Reshaping a minibinder against a bacterial phosphodiesterase

A tyrosine near the end of the target chain is the only aromatic residue in a site made largely of aliphatic strands and polar loops. The target is a bacterial phosphodiesterase, possibly a single domain of it, and its partner is a 90-residue minibinder. All structures and effects on binding here are computed, and none has been tested experimentally.

Target sequence: MKLVIASDLHGAAPAVRSLAARIEAEAPDRVLLLGDLLYHGPRNDLPEGYAPREVASVLNGMAARITAVRGNCDAEVDQMMLDFPCLADYALV

Starting binder: GRRARLRIAVPAAQADRVRVRVAGNRVVLELDLVGDEPGFAKAEIPLPAPPDAPADEPDLLVRRDPRNKDRALIEFPPSRAPLVRRPLPQ

Backbone model:
């Protein structure tokens, strides 16, 4: 089984494009996202290239391959944007 | 029997911070999640399946470390404790 593991995209479009390119190159069985996908929280500066709608669109295009757990910045509004569960405290893969 | 392998791509800035520990009957993979730019390193971890088991996916427990939210924990069940290999250096 092959996993690609990522987190802390913080709504940055360059980050999700790099992730998507890596996923295509690795052809993993599952993509494991560890949270902080669309938001950066009050402790972080706004990331360069902040575009959370684009990030959500890219991730939703691979939703069937994603297993996710909740990070520090994920909330109900983020769940409304994503086609996979993102608010669980743990996941079984 | 057939052996399963767990292959992990992690952010490149964290590639040398991937740690493996044994906790009781479980193997725990700790990933430091801190980084400004996503990049990826690959780690391959053998995940042996019992010879007489069904061809099932390994049962992994994944979460952020409740004591350090900048760290992820991936726990393998005892029956699937792999020989662990470190990720490639940056």
């Amino acid at each position: 089984m092959k996993l690609v593991i990522a987190s802390d995209l913080h709504g940055a479009a360059p980050a999700v494009r790099s992730l998507a390119a890596r996923i295509e190159a690795e052809a993993p069985d599952r993509v494991l996202l560890l949270g902080d996908l669309l938001y950066h929280g009050p402790r972080n500066d706004l990331p360069e290239g902040y575009a959370p709608r684009e990030v959500a669109s890219v991730l939703n295009g691979m939703a069937a391959r994603i297993t996710a757990v909740r990070g520090n910045c994920d909330a109900e509004v983020d769940q409304m944007m994503l086609d996979f569960p993102c608010l669980a405290d743990y996941a079984l893969v | 029997g057939r052996r399963a392998r767990l292959r992990i791509a992690v952010p490149a800035a964290q590639a040398d911070r991937v740690r493996v520990r044994v906790a009781g009957n479980r193997v725990v993979l700790e990933l430091d999640l801190v980084g400004d730019e996503p990049g990826f390193a690959k780690a391959e971890i053998p995940l042996p399946a019992p010879p007489d088991a069904p061809a099932d996916e390994p049962d992994l427990l994944v979460r952020r470390d409740p004591r350090n939210k900048d760290r992820a924990l991936i726990e393998f069940p005892p029956s699937r404790a792999p020989l662990v290999r470190r990720p490639l250096p940056q």

Each mutant is made from the working design, meaning the best so far, and compared with it. Residues belong to the binder unless assigned to the target.

The first mutant combines Ala9Phe and Arg64His. Ala9, on strand 1, has no lasting contact. Arg64, on strand 5, forms salt bridges with target Asp8 and Asp36 and hydrogen-bonds to the backbone of target Leu34. Predicted binding is essentially unchanged, so the starting design stays. Phe9 reaches target Lys2, and His64 bonds to the backbone of target Leu34 and Arg70. The new contacts may offset the lost salt bridges.

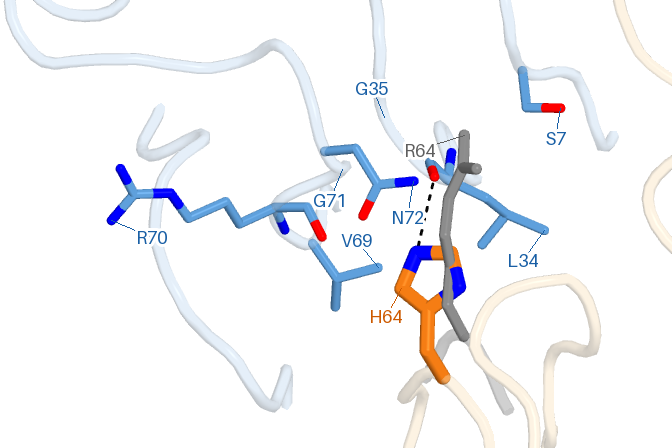
Arg64His near target Leu34, Arg70 and Gly71, with the old side chain gray, the new one orange and target residues blue. Here and below, any dashes link polar atoms that lie close in one sampled model; some don't hold up in repeat predictions, and the text doesn't count them.

Arg7Leu, Ile8Leu and Ala13Glu change residues without stable target contacts, and come with Lys42Val on strand 4, where the lysine lies against target Glu26 and the like-charged target Lys2. The modelled interface holds level, and the mutant is set aside. Of the new residues, only Val42 touches the target, at Glu26. Any relief of repulsion brings no net benefit here.

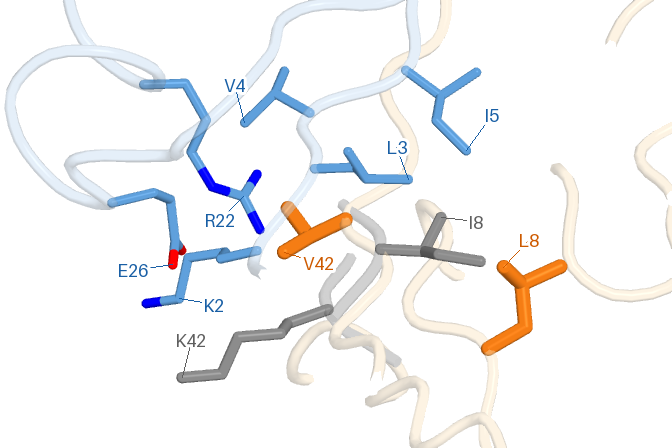
Lys42Val and Ile8Leu, with target Lys2, Ile5, Arg22 and Glu26.

Gly39Phe adds a side chain at a strand 4 position that makes no regular contact. This mutant is a better predicted binder and becomes the working design. Phe39 rests on target Ile5, and its backbone hydrogen-bonds to that of target Ser7. Phenylalanine favors a strand more than glycine does, so it probably extends the pairing while covering a hydrophobic side chain.

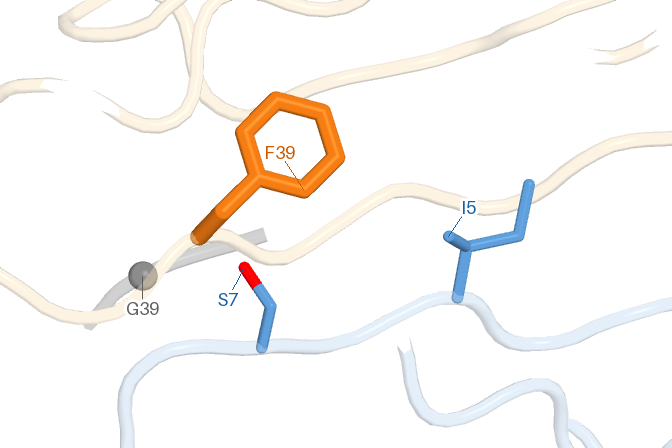
Gly39Phe beside target Ile5 and Ser7, with the old binder laid onto the new pose.

Further along strand 4 come Glu44Gln and Ile45Ala. Glu44 grazes target Met1 and Lys2, while Ile45 pairs with the backbone of target Met1 and leans on target Leu3. The result is a comparable predicted binder and is not kept. Ala45 retains only the backbone bond, suggesting that the side-chain packing is dispensable.

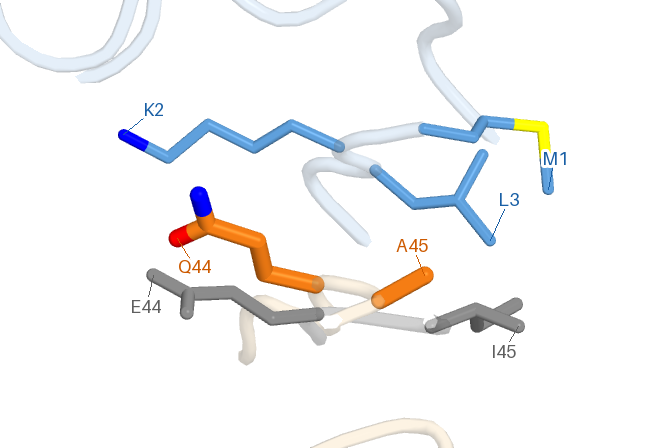
Ile45Ala and Glu44Gln beside target Met1, Lys2 and Leu3.

Ala41Ile enlarges a strand 4 residue whose backbone pairs with target Ile5. The modelled interface deteriorates sharply, and alanine stays. The binder can no longer be placed reliably on the target. Isoleucine may be too bulky where the strands meet.

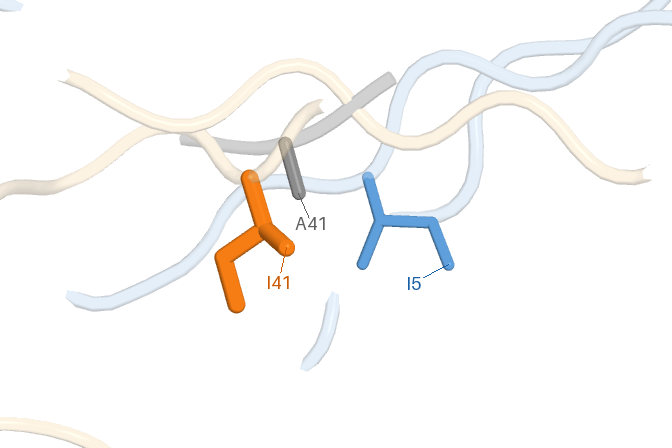
Ala41Ile next to target Ile5.

Another mutant carries Phe39Met, Ala43Gly, Ala72Pro and Ala81Leu. Phe39 engages target Ile5 and Ser7, Ala43 pairs with target Leu3, Ala72 on strand 6 brushes target Leu34, and loop residue Ala81 has no settled partner. The mutant is a much poorer predicted binder and is discarded. No dependable arrangement emerges. Glycine and proline both tend to destabilize strands, but no single replacement can be blamed.

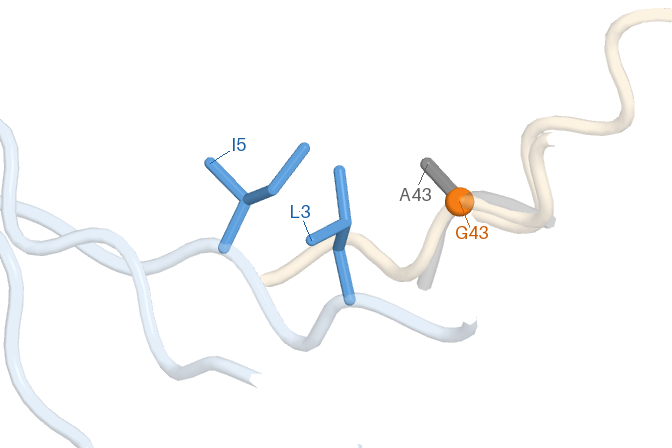
Ala43Gly with target Leu3 and Ile5.

Lys42Val returns, now with Ala43Leu. In the working design, Lys42 forms a salt bridge with target Glu26, and Ala43 meets target Leu3 through its backbone alone. The modelled interface improves, and both replacements are carried forward. Val42 lies against target Lys2 and Glu26, while Leu43 adds packing with target Leu3 and Ile5. That hydrophobic cover plausibly helps, although neither replacement is tested alone.

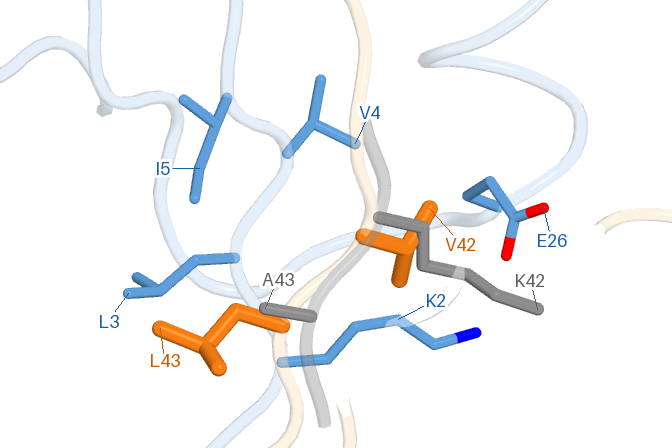
Ala43Leu and Lys42Val with target Lys2, Leu3, Ile5 and Glu26.

Ala41Val revisits the residue paired with target Ile5. The mutant is a poorer predicted binder and is dropped. Its backbone bond survives, but Phe39 loses its packing against target Ile5. Valine normally suits strands, so crowding is the likelier problem, consistent with the heavier penalty for isoleucine.

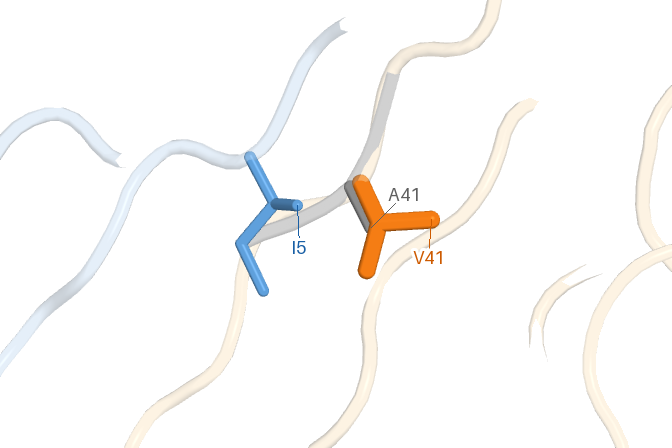
Ala41Val next to target Ile5.

Asp70Arg reverses the charge of a loop residue that forms a salt bridge with target Arg43 and a hydrogen bond with target Asn72. Predicted binding hardly moves, and aspartate is retained. Arg70 finds no lasting partner. The contacts do not explain why this costs so little.

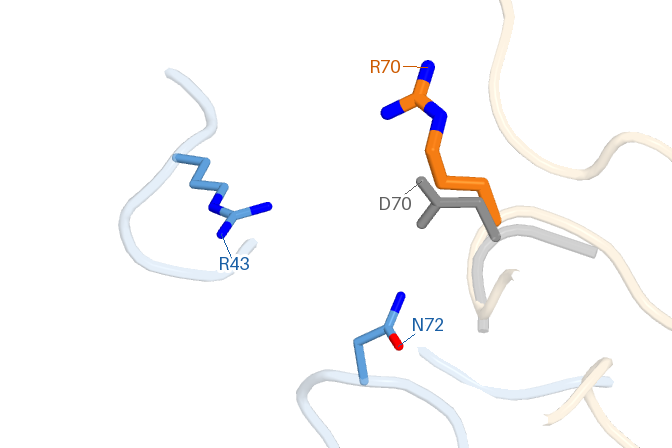
Asp70Arg with target Arg43 and Asn72.

Leu43Glu places a charge where leucine covers target Leu3 and Ile5. The modelled interface deteriorates severely, so leucine remains. Glu43 only skims target Lys2 and Leu3, and its backbone bond disappears. Burying a carboxylate against hydrocarbon is costly, which probably separates the strands here.

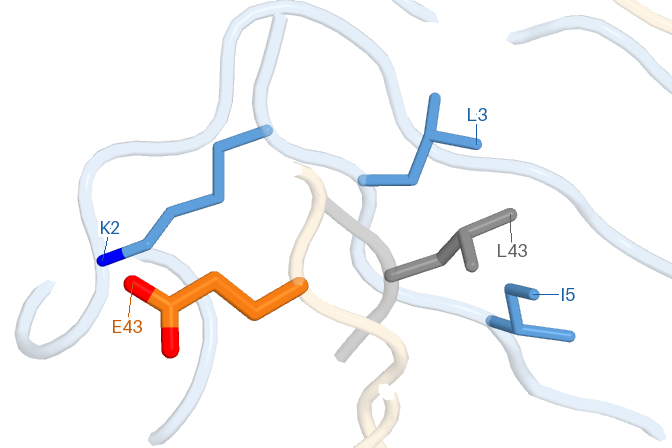
Leu43Glu with target Lys2, Leu3 and Ile5.

Glu44Ala shortens a side chain that now lies against target Lys2. The modelled interface is about as good as before, and glutamate stays. Ala44 merely brushes target Met1, so the lysine contact appears to contribute little.

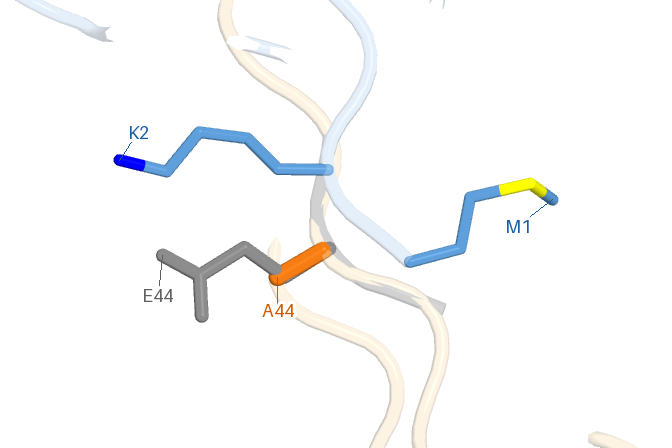
Glu44Ala with target Met1 and Lys2.

Leu31Gly, Leu43Tyr, Asp59Trp and Leu60Met come together. Leu31, on strand 3, lightly touches target Ile5 and Leu34, and Leu43 covers target Leu3 and Ile5. Loop residue Asp59 and strand 5 residue Leu60 both bond to the backbone of target Val93. This far poorer predicted binder is rejected. Tyr43, Trp59 and Met60 preserve the earlier contacts, but Gly31 has none, and packing with target Ser7 and Leu32 is lost elsewhere. Glycine may loosen the binder's sheet, though the bulkier replacements could also contribute.

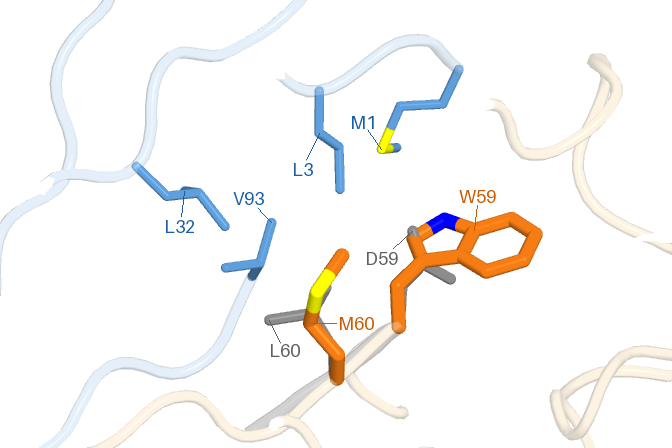
Leu60Met and Asp59Trp with target Met1, Leu3, Leu32 and Val93.

Next are Val34Arg, Asp59Glu, Leu60Ile and Lys69Pro. In the loops, Val34 has no persistent contact, Asp59 meets target Met1 and Val93, and Lys69 grazes target Asn72; Leu60 pairs with target Val93. The modelled interface improves, making this the working design. Pro69 rests on target Asn72 and hydrogen-bonds to it through the backbone, Glu59 shifts to target Leu92, and Ile60 keeps leucine's contacts. Arg34 sits near the like-charged target Arg43. Proline may steady its loop, but the gain belongs to the group.

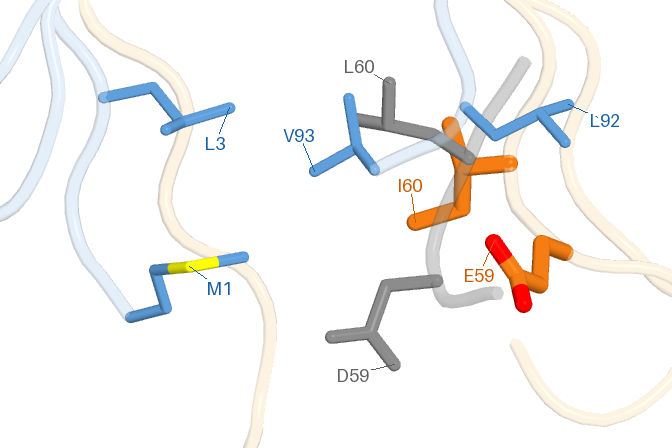
Leu60Ile and Asp59Glu with target Met1, Leu3, Leu92 and Val93.

Ile45Lys and Ile60Arg change residues paired with target Met1 and Val93, respectively. They give a poorer predicted binder and are not kept. Both backbone bonds persist, but Arg60 loses the packing against target Val93. Charged side chains probably suit this nonpolar region badly.

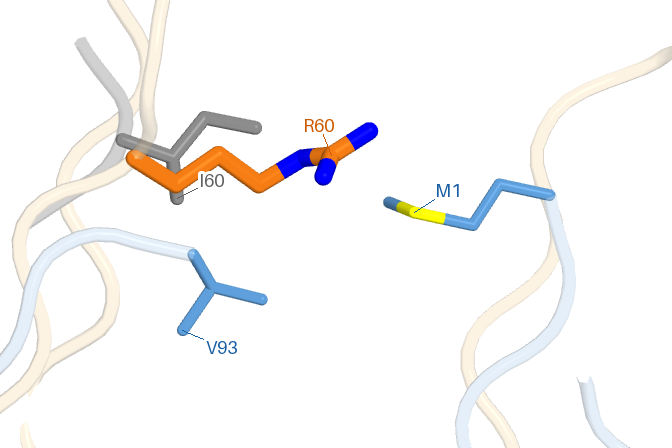
Ile60Arg with target Met1 and Val93.

Leu29Ile, on strand 3, and Gly35Pro, in a loop, alter residues with no regular target partner. The modelled interface deteriorates, and both are dropped. Pro35 touches target Arg43 and makes backbone hydrogen bonds to target His10 and Asn44, while Leu33 leaves target Ser7 and Phe40 leaves target Val4. The new contacts may come at the expense of the existing fit.

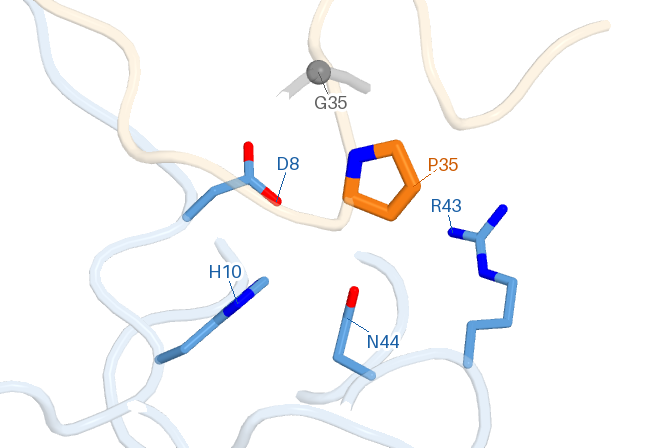
Gly35Pro with target His10, Arg43 and Asn44, the old binder laid onto the new pose.

Asp70Asn neutralizes the residue facing target Arg43 and Asn72. The mutant is a poorer predicted binder, so aspartate stays. Asn70 keeps the hydrogen bond but loses the salt bridge. That loss is an incomplete explanation, since arginine gives up both without penalty in an earlier working design.

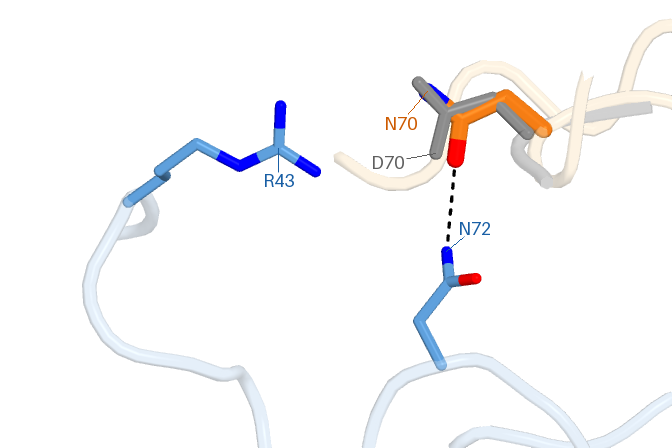
Asp70Asn with target Arg43 and Asn72.

Glu44Phe, Ile45Met, Glu59Trp and Ile60Trp replace residues that meet target Lys2, Met1, Leu92 and Val93, respectively. The modelled interface deteriorates, and the working design stands. Most contacts persist and Met45 adds packing, but Trp59 only grazes target Val93, and Leu43 stops packing against target Leu3. The combined bulk may disturb the fit.

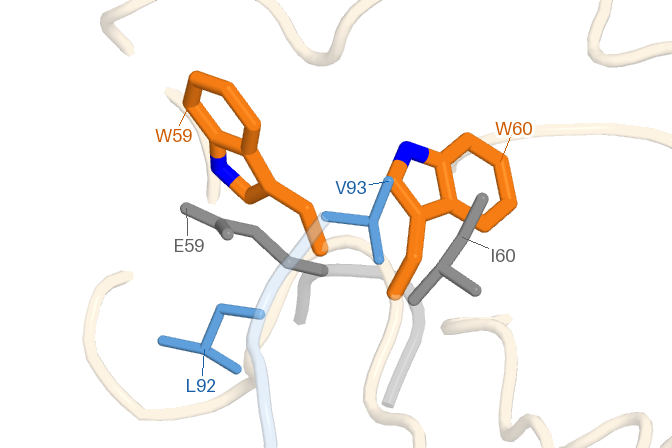
Ile60Trp and Glu59Trp with target Leu92 and Val93.

Ala41Trp and Arg63Tyr change the partner of target Ile5 and the strand 5 residue lying on target Tyr90. A much poorer predicted binder results and is discarded. Both new residues touch those same partners, but Phe40 shifts from target Val4 and Arg22 toward target Ala6 and Ser18. Crowding at position 41 would fit the earlier mutants, though Tyr63 may share responsibility.

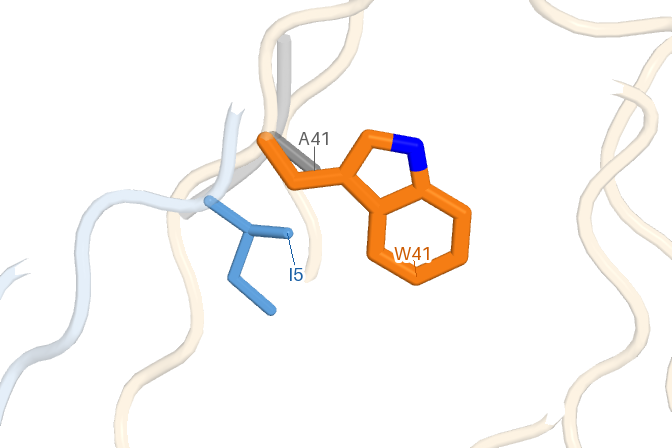
Ala41Trp next to target Ile5.

Arg34Asp reverses the charge near target Arg43, while Arg64Leu replaces the partner of target Asp8, Asp36 and Leu34. The modelled interface deteriorates, and neither is kept. Asp34 finds no stable contact, Leu64 touches only target Val69, and Asp70 loses its interactions. Lost hydrogen bonding at position 64 is a plausible cause, since the tolerated histidine still bonds to the target backbone.

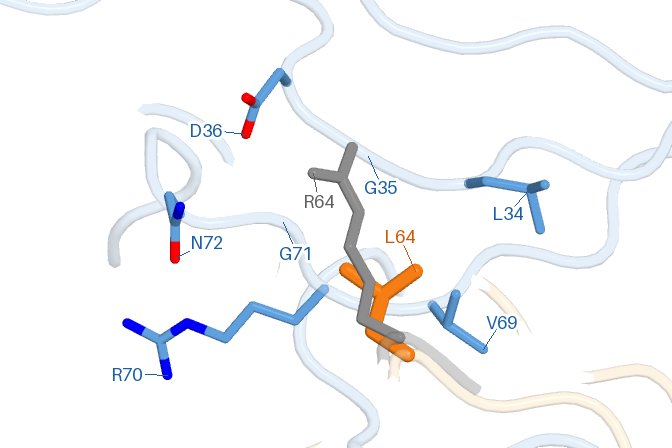
Arg64Leu with target Leu34, Asp36, Val69 and Gly71.

The best design overall carries Val34Arg, Gly39Phe, Lys42Val, Ala43Leu, Asp59Glu, Leu60Ile and Lys69Pro. It is a far better predicted binder than the start, with a confidently modelled interface.

Final binder: GRRARLRIAVPAAQADRVRVRVAGNRVVLELDLRGDEPFFAVLEIPLPAPPDAPADEPEILVRRDPRNPDRALIEFPPSRAPLVRRPLPQ

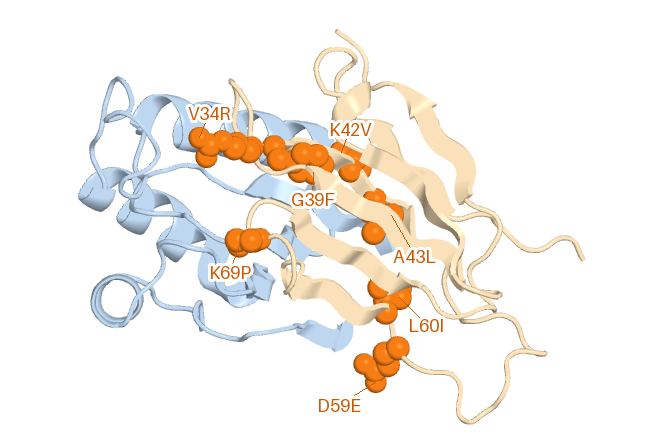
The final complex, with the target pale blue, the binder pale orange and side chains that differ from the start as orange spheres.

The predictions favor backbone pairing with both ends of the target chain: strand 4 along target Met1 to Ser7, and strand 5 along target Ala91 to Val93. They favor hydrophobic side chains on this framework, with Phe39 and Leu43 over target Ile5 and Leu3, Phe40 against the target helix, and Ile60 on target Val93. Position 41 does best as alanine, whereas positions 44 and 45 tolerate trimming. Toward the target's polar loops, the preferred design has a hydrogen-bond donor at 64, proline at 69 and aspartate at 70, though the evidence there is less direct. The predictions argue against bulk at 41 and negative charge at 43 and, more tentatively, against charged or very large residues at 60 and new glycines or prolines within strands.